# Designing a minibinder against a DUF1176 protein

The target is a DUF1176 domain-containing protein from Parvularculaceae.

Target sequence: MILALLAAASAAAASPSGWHCRNQVEIWCDGSKGCRTAPAGQSTPLDIWADRSSYSVCAYTGCWQGKARVRRIGERHLWAGKNAPFSTAPDKEEMRSDVTLLIFESDGVGFVRAGGLATPLLCERADRPF

Starting binder sequence: MSELVKTAKKIKTEEEMIGYINYLNDKYFKNLDKGLVSEEDKKALKEALEILVKKFPKHKDLFYFMISELEK

Here is the predicted structure of the unmutated complex.
């Protein structure tokens, strides 16, 4: 009985189906000008949620969101979103972006490309609380 | 009642909401990591953003992100 309870509790606690990612740095890249960290006081934290069929990449000014079926390539999880609108400027074509989100299962390290972002992430398995 | 909460209650359109979010970013969220936002203002901001979640559920990811930043 005690073993069964412990096994059940462990299984229930261990397997969220989604991901939550945050950044500690913000890196911007332009293919002709190279990469740089955003200046102090200009960087905005990112908040990223993804599940099997969708992604959400938020900054304080808005979000790139869309449907994309996650692809598993070894230990990697990949979302490839095409031409996602920016939520607070949906009519501005220049604000649309492809979104690439990559997450490694073994250590939760990830990477996002959206707009000019080329930013590493720290991710954990989690379902949206909302 | 805080003016932040009163404003959130008056917002009716997506255009008004976007303008309000830009105002909140300029005045509060850009300065959040500098310790320039009081706990009283953080409470009012959370209440205002919770009102916006109900009014504009299509934008809930943005509003919940902003709320989470107030609580960290």
């Amino acid at each position: 009985m005690i073993l069964a309870l412990l096994a059940a509790a462990s299984a229930a606690a261990a397997s969220p189906s989604g991901w939550h990612c945050r950044n500690q740095v913000e890196i911007w890249c332009d293919g002709s000008k190279g990469c740089r960290t955003a200046p102090a006081g200009q960087s905005t934290p990112l908040d990223i949620w993804a599940d099997r069929s969708s992604y959400s990449v938020c900054a304080y000014t808005g979000c790139w969101q869309g449907k994309a079926r996650v692809r598993r390539i070894g230990e990697r999880h990949l979302w490839a979103g095409k031409n996602a609108p920016f939520s607070t400027a949906p009519d501005k074509e220049e604000m649309r972006s492809d979104v690439t989100l990559l997450i490694f299962e073994s250590d939760g390290v990830g990477f996002v490309r959206a707009g000019g972002l080329a930013t590493p992430l720290l991710c954990e398995r989690a379902d949206r609380p909302f | 009642m805080s003016e932040l909460v009163k404003t959130a209650k008056k917002i009716k359109t997506e255009e008004e909401m976007i303008g309000y979010i830009n105002y909140l970013n300029d005045k509060y969220f850009k300065n959040l990591d500098k310790g320039l936002v009081s706990e009283e203002d953080k409470k009012a901001l959370k209440e205002a953003l919770e009102i916006l979640v109900k009014k504009f559920p299509k934008h809930k990811d943005l509003f919940y992100f902003m709320i989470s930043e107030l609580e960290k």

All structures and outcomes here are computed, with each effect inferred by comparing predicted interfaces rather than by measurement.

## Lys58Glu

Q: Binder Lys58, in a loop, grazes target Gln65. What does reversing its charge do?

A: The calculation disfavors it, and the starting design remains the incumbent. No reliable binding mode emerges, which so faint a contact does not explain.

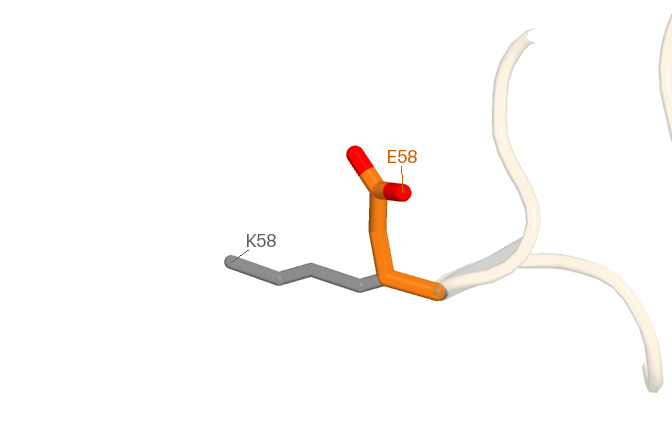
Lys58Glu overlaid on the earlier pose, with the old side chain gray and the new orange; target residues, blue in these close-ups, are too distant to appear. Here and below, any dashes link polar atoms that lie close in one sampled model; the text follows the consensus of the predictions, so the two can differ.

## His59Ser/Phe65Tyr

Q: Binder His59 rests on target Ser87, while Phe65 lies against target Pro45, Leu46, Asp47, Cys58, Ala59 and Tyr60. What if the first shrinks and the second gains a hydroxyl?

A: Binding is predicted to weaken greatly, and the pair is dropped. The pose becomes uncertain. A hydroxyl may fit poorly in this largely nonpolar patch, but either substitution could be responsible.

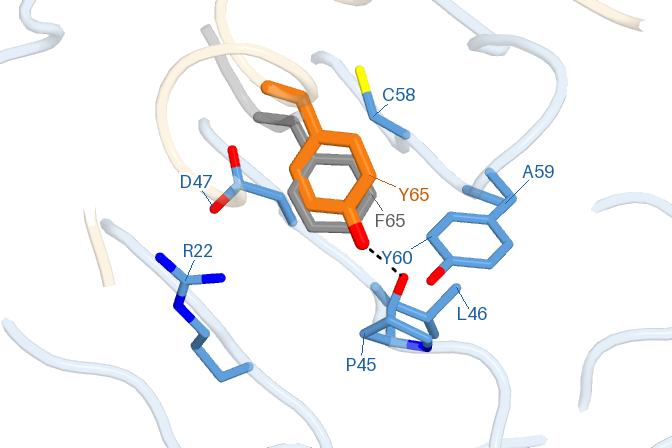
Phe65Tyr with target Arg22, Pro45, Leu46, Asp47, Cys58, Ala59 and Tyr60.

## Phe29Tyr/Asp61Val

Q: Binder Phe29 contacts target Tyr60. Binder Asp61 hydrogen-bonds to target Ser56 and Gln65, forms a salt bridge with Arg128 and touches Phe130. How do tyrosine and valine compare?

A: This design outperforms in silico and becomes the incumbent. Tyr29 keeps the Tyr60 contact, while Val61 trades the polar bonds for packing against target Cys58 and Phe130. Those bonds may not have repaid the cost of stripping water from a charge, though neither substitution is isolated.

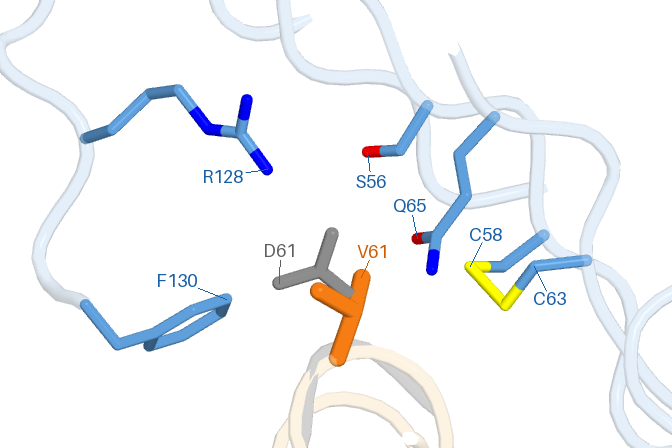
Asp61Val with target Ser56, Cys58, Cys63, Gln65, Arg128 and Phe130.

## Asn25Tyr

Q: Binder Asn25 sits against target Tyr60 and hydrogen-bonds to its backbone. What happens with an aromatic ring here?

A: It is expected to hurt badly, so Asn25 stays. The model cannot place the binder with confidence. Tyrosine is probably too bulky to reproduce the amide's close approach to the backbone.

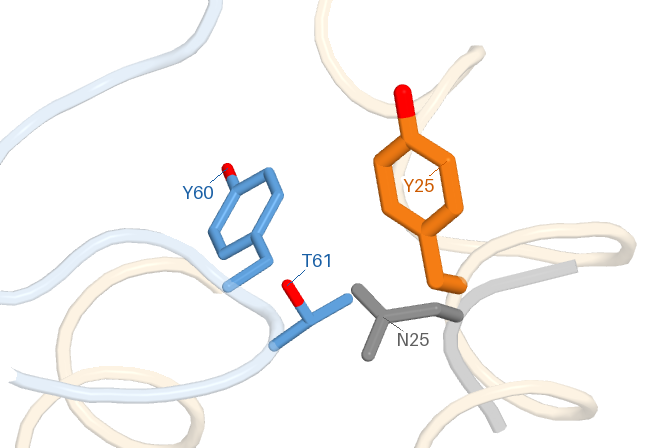
Asn25Tyr with target Tyr60 and Thr61.

## Val61Ile

Q: Binder Val61 meets target Cys58 and Phe130. Does an extra carbon matter?

A: The prediction is essentially unchanged, and the incumbent keeps valine. Ile61 retains Phe130 and reaches target Ser56 and Arg128 in place of Cys58, apparently an even exchange.

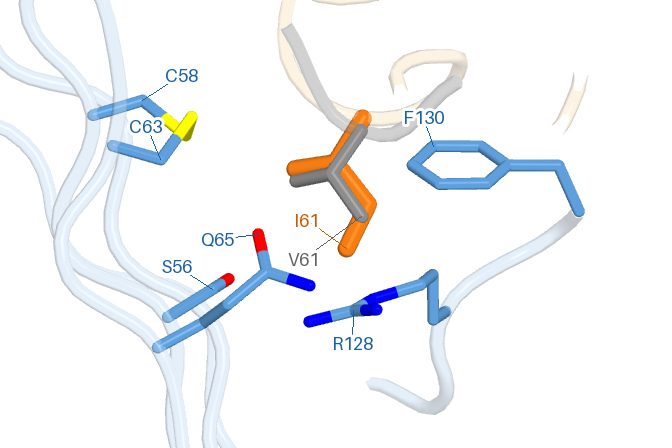
Val61Ile with target Ser56, Cys58, Cys63, Gln65, Arg128 and Phe130.

## Phe65Leu

Q: Binder Phe65 spans target Pro45 to Asp47 and Cys58 to Tyr60. How does leucine fare there?

A: The calculation strongly disfavors it, and it is discarded. No dependable pose is found. Leucine is also hydrophobic, so the ring's size and flat shape probably matter.

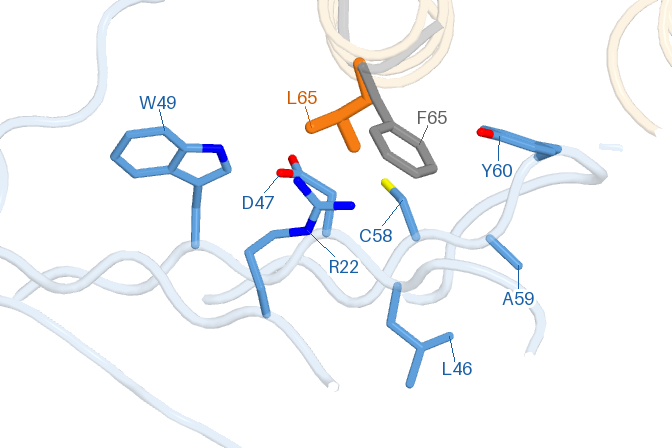
Phe65Leu overlaid on the earlier pose, with target Arg22, Leu46, Asp47, Trp49, Cys58, Ala59 and Tyr60.

## Leu62Ile

Q: Binder Leu62, in helix 4, nestles against target Tyr60, Gly62 and Cys63. What does its isomer do?

A: Isoleucine underperforms by a wide margin in silico, so leucine stays. The binder's placement becomes doubtful. Branching nearer the backbone may spoil a close fit, and it generally suits helices less well.

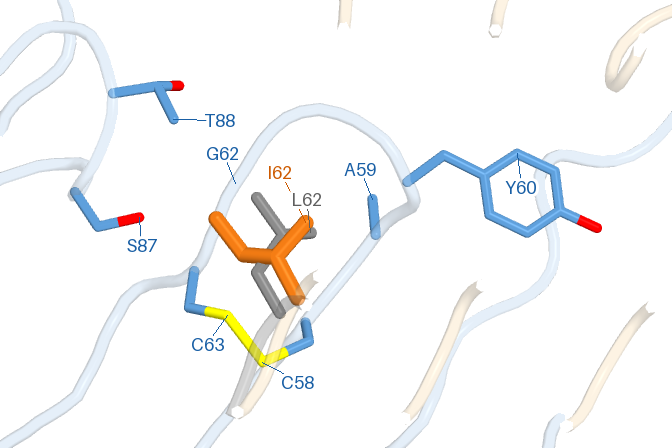
Leu62Ile with target Cys58, Ala59, Tyr60, Gly62, Cys63, Ser87 and Thr88.

## Lys30Trp

Q: Binder Lys30, in helix 2, has no persistent contact with the target. What follows from placing tryptophan there?

A: It is predicted to strengthen binding and joins the incumbent. Trp30 brushes target Thr44, and binder Leu62 gains a contact with target Thr61. The ring may extend the interface edge, though such light contact is only a partial explanation.

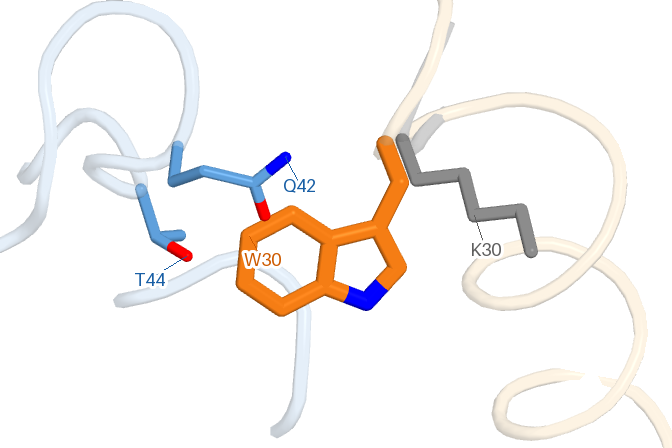
Lys30Trp with target Gln42 and Thr44.

## Trp30Ser/Val61Asp

Q: Binder Trp30 skims target Thr44, and Val61 touches target Cys58 and Phe130. What happens when both turn polar?

A: The pair is heavily disfavored by the calculation and is set aside. There is no trustworthy pose. Losing nonpolar surface at both sites may be the cause, but their shares cannot be separated.

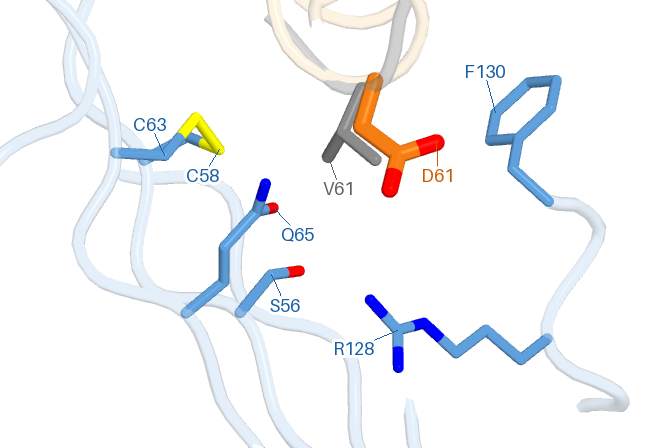
Val61Asp overlaid on the earlier pose, with target Ser56, Cys58, Cys63, Gln65, Arg128 and Phe130.

## Val61Pro

Q: Binder Val61 lies near the start of helix 4, against target Cys58 and Phe130. What would proline do?

A: Proline is expected to help and is carried forward. It contacts target Ser56 and Phe130, and the backbone of binder Lys58 gains a hydrogen bond to target Gln65, although Leu62 loses target Thr61. Proline often suits a helix's first turn, and its rigidity may steady the preceding loop.

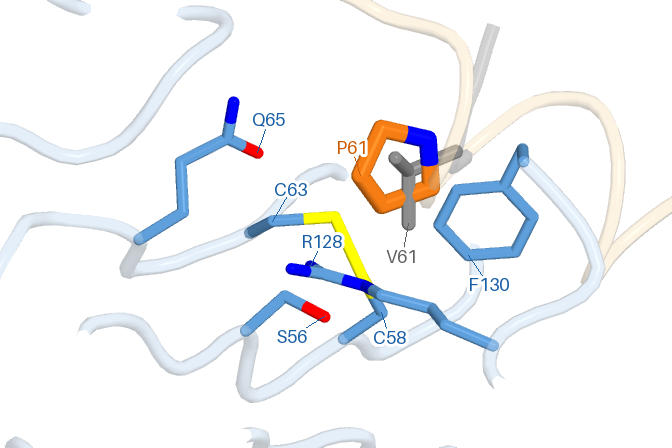
Val61Pro with target Ser56, Cys58, Cys63, Gln65, Arg128 and Phe130.

## Leu32Ser

Q: Binder Leu32 makes only glancing contact with target Tyr60. How does serine compare?

A: Predicted binding weakens, and the incumbent stands. Ser32 has no lasting target contact. Leucine may help shelter Tyr60 or support the binder's own helix.

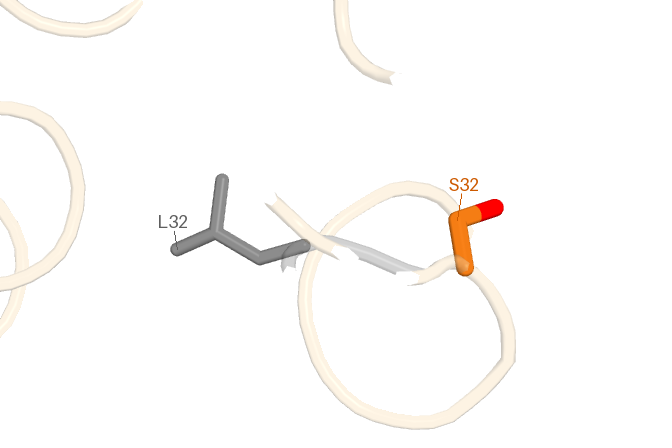
Leu32Ser with the old binder overlaid on the new pose and no target residue near enough to draw.

## Lys58Tyr/His59Ser

Q: Binder Lys58 bonds through its backbone to target Gln65, and His59 leans on target Ser87. What comes of changing both loop residues?

A: The design underperforms in silico and is not kept. Tyr58 preserves the backbone bond and adds packing with Gln65 and Ser87, while Ser59 scarcely reaches Ser87. The added contacts may not make up for the histidine, though neither substitution is tested alone.

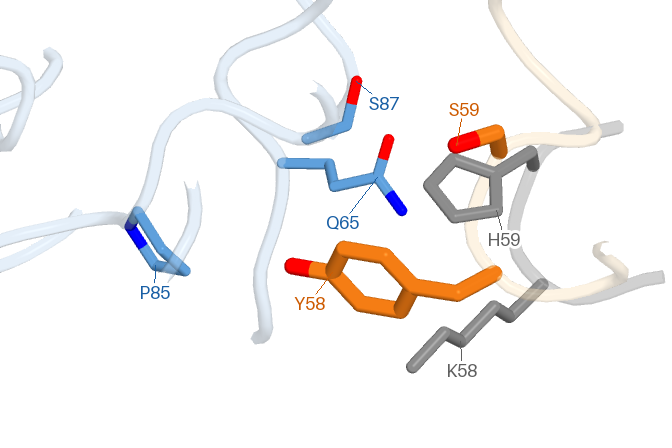
Lys58Tyr/His59Ser with target Gln65, Pro85 and Ser87.

## Phe65Leu with Trp30 and Pro61

Q: The incumbent now carries Trp30 and Pro61. How does leucine fare in place of binder Phe65, which covers target Pro45 to Asp47 and Cys58 to Tyr60?

A: It is again predicted to weaken binding sharply, so phenylalanine stays. This time there is a pose to inspect: Leu65 keeps target Asp47, Cys58, Ala59 and Tyr60 but loses Pro45 and Leu46. Binder Glu69 picks up Pro45, apparently without compensating for the underfilled patch.

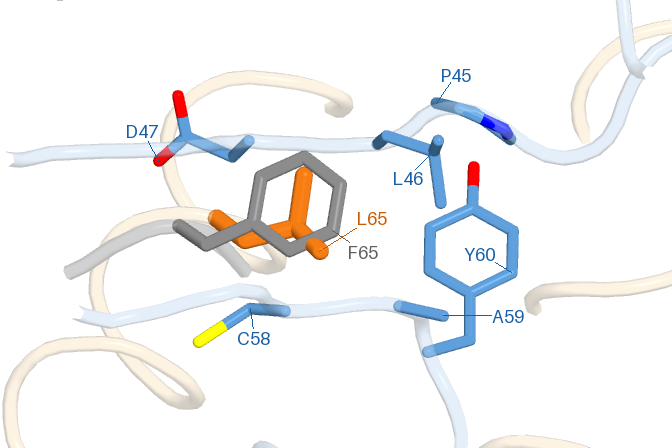
Phe65Leu with target Pro45, Leu46, Asp47, Cys58, Ala59 and Tyr60.

## Ile18Met/Tyr64Glu

Q: Binder Ile18 touches target Thr88, and Tyr64 lies against target Phe130. What do methionine and glutamate bring?

A: Together they are expected to hurt severely and are rejected. The model settles on no convincing pose. Exchanging a ring for a charge beside Phe130 is a plausible cause, but methionine may contribute.

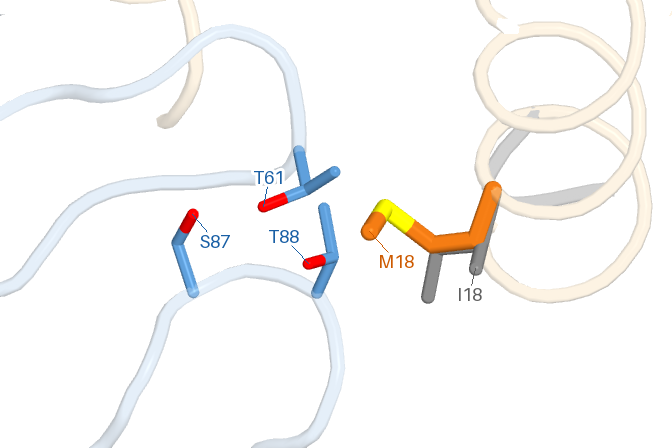
Ile18Met overlaid on the earlier pose, with target Thr61, Ser87 and Thr88.

## Tyr64Leu

Q: Binder Tyr64 meets the ring of target Phe130. What if it alone changes, to leucine?

A: The calculation disfavors leucine, leaving the incumbent in place. Leu64 makes only slight contact with Phe130, and binder Pro61 loses target Ser56. An aromatic side chain probably offers Phe130 better reach and a broader face.

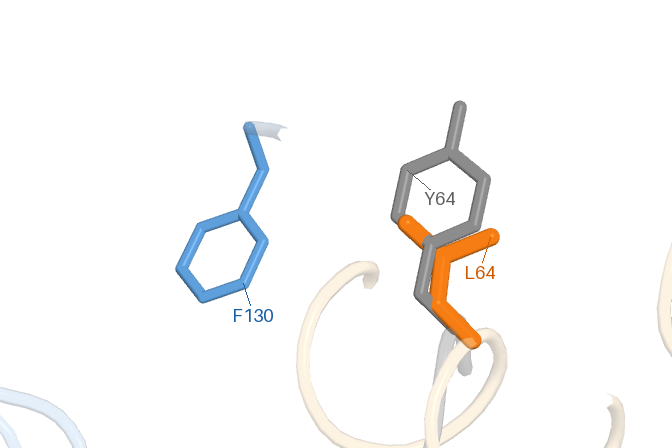
Tyr64Leu with target Phe130.

## Ile18Gln/Asn22Gln

Q: Binder Ile18 contacts target Thr88, while binder Asn22 has no regular target partner. What is the effect of glutamine at both?

A: The pair outperforms in silico and enters the incumbent. Gln18 still meets Thr88 and Gln22 remains without a steady partner, so the contacts do not explain the gain. Glutamine suits helices better than asparagine, but neither substitution can be credited alone.

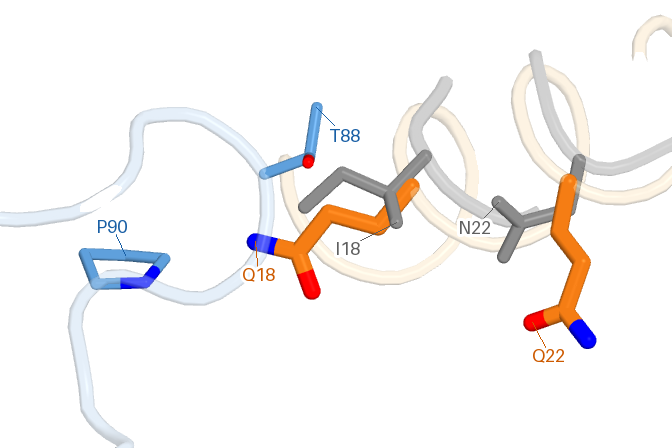
Ile18Gln/Asn22Gln with target Thr88 and Pro90.

## His59Phe

Q: Binder His59 rests on target Ser87. What does a larger, nonpolar ring do?

A: It is predicted to weaken binding, and histidine is retained. Phe59 touches both Ser87 and Thr88, so more contact is no guarantee of improvement. These hydroxyl-bearing target residues may prefer a polar ring.

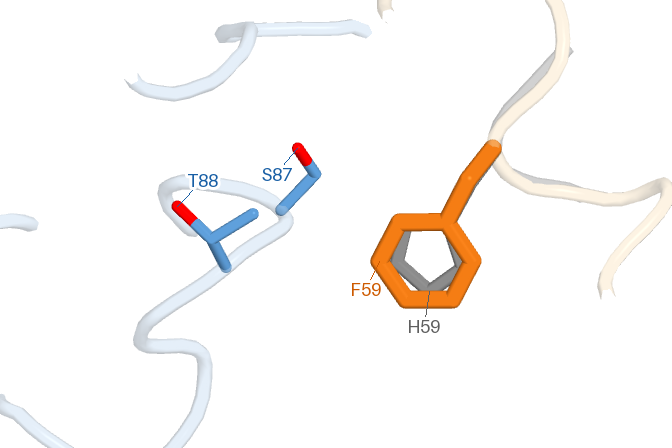
His59Phe with target Ser87 and Thr88.

## Asn25Ser/Leu62Asn

Q: Binder Asn25 bonds to the backbone of target Tyr60 and contacts Tyr60 and Thr61. Binder Leu62 fits against target Tyr60, Gly62 and Cys63. How do serine and asparagine perform?

A: The calculation strongly disfavors them, and the incumbent holds. Ser25 loses the bond and only skims its partners. Asn62 hydrogen-bonds to the backbone of Tyr60 and Gly62 while touching Gly62 and Cys63, and binder Ile21 gains target Thr61. The new bonds seem not to replace the original bond and nonpolar fit, though the two substitutions cannot be disentangled.

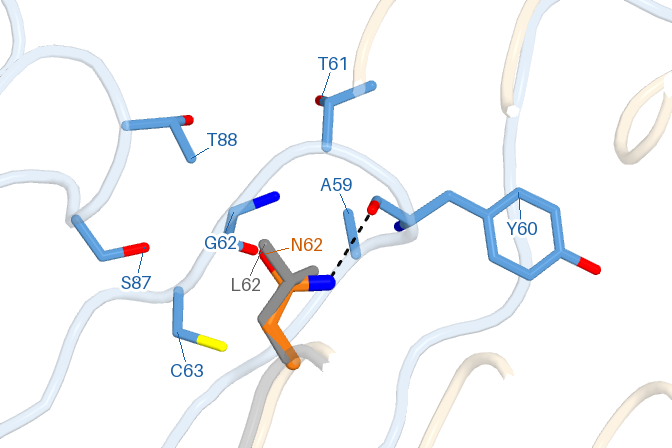
Leu62Asn with target Ala59, Tyr60, Thr61, Gly62, Cys63, Ser87 and Thr88.

## The overall best design

The best design carries Ile18Gln/Asn22Gln/Phe29Tyr/Lys30Trp/Asp61Pro. It far outperforms the start in silico, with a confidently predicted interface.

Final binder sequence: MSELVKTAKKIKTEEEMQGYIQYLNDKYYWNLDKGLVSEEDKKALKEALEILVKKFPKHKPLFYFMISELEK

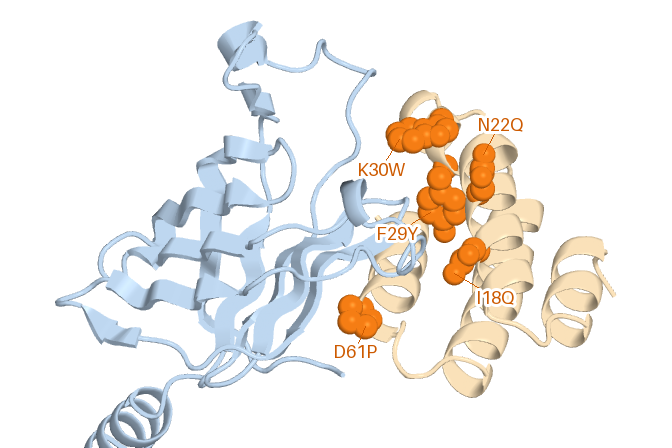
The final complex, with the target pale blue, the binder pale orange and the side chains that differ from the start as orange spheres.

## What this target wants

The predictions favor a binder built around target Tyr60 and its neighbors. On the binder, they call for phenylalanine at 65 to cover the patch from Pro45 to Ala59, leucine at 62 against Gly62 and Cys63, and asparagine at 25 to bond to the Tyr60 backbone. Binder Tyr29 and Glu69 also meet Tyr60, and Glu69 forms a salt bridge with target Arg22, though it is never varied.

Beside target Phe130, the calculation prefers an aromatic ring at binder position 64 and an uncharged residue at 61, with proline the best tried. At the edges it favors binder Trp30 by target Thr44, Leu32 near Tyr60, His59 against Ser87, and the Gln18/Gln22 pair.

The changes to avoid, by these predictions, are shrinking binder Phe65, reshaping Leu62, putting a bulky ring at 25 and placing glutamate at 58. Extra contacts or hydrogen bonds are not expected to help when they come at the cost of a well-fitted side chain.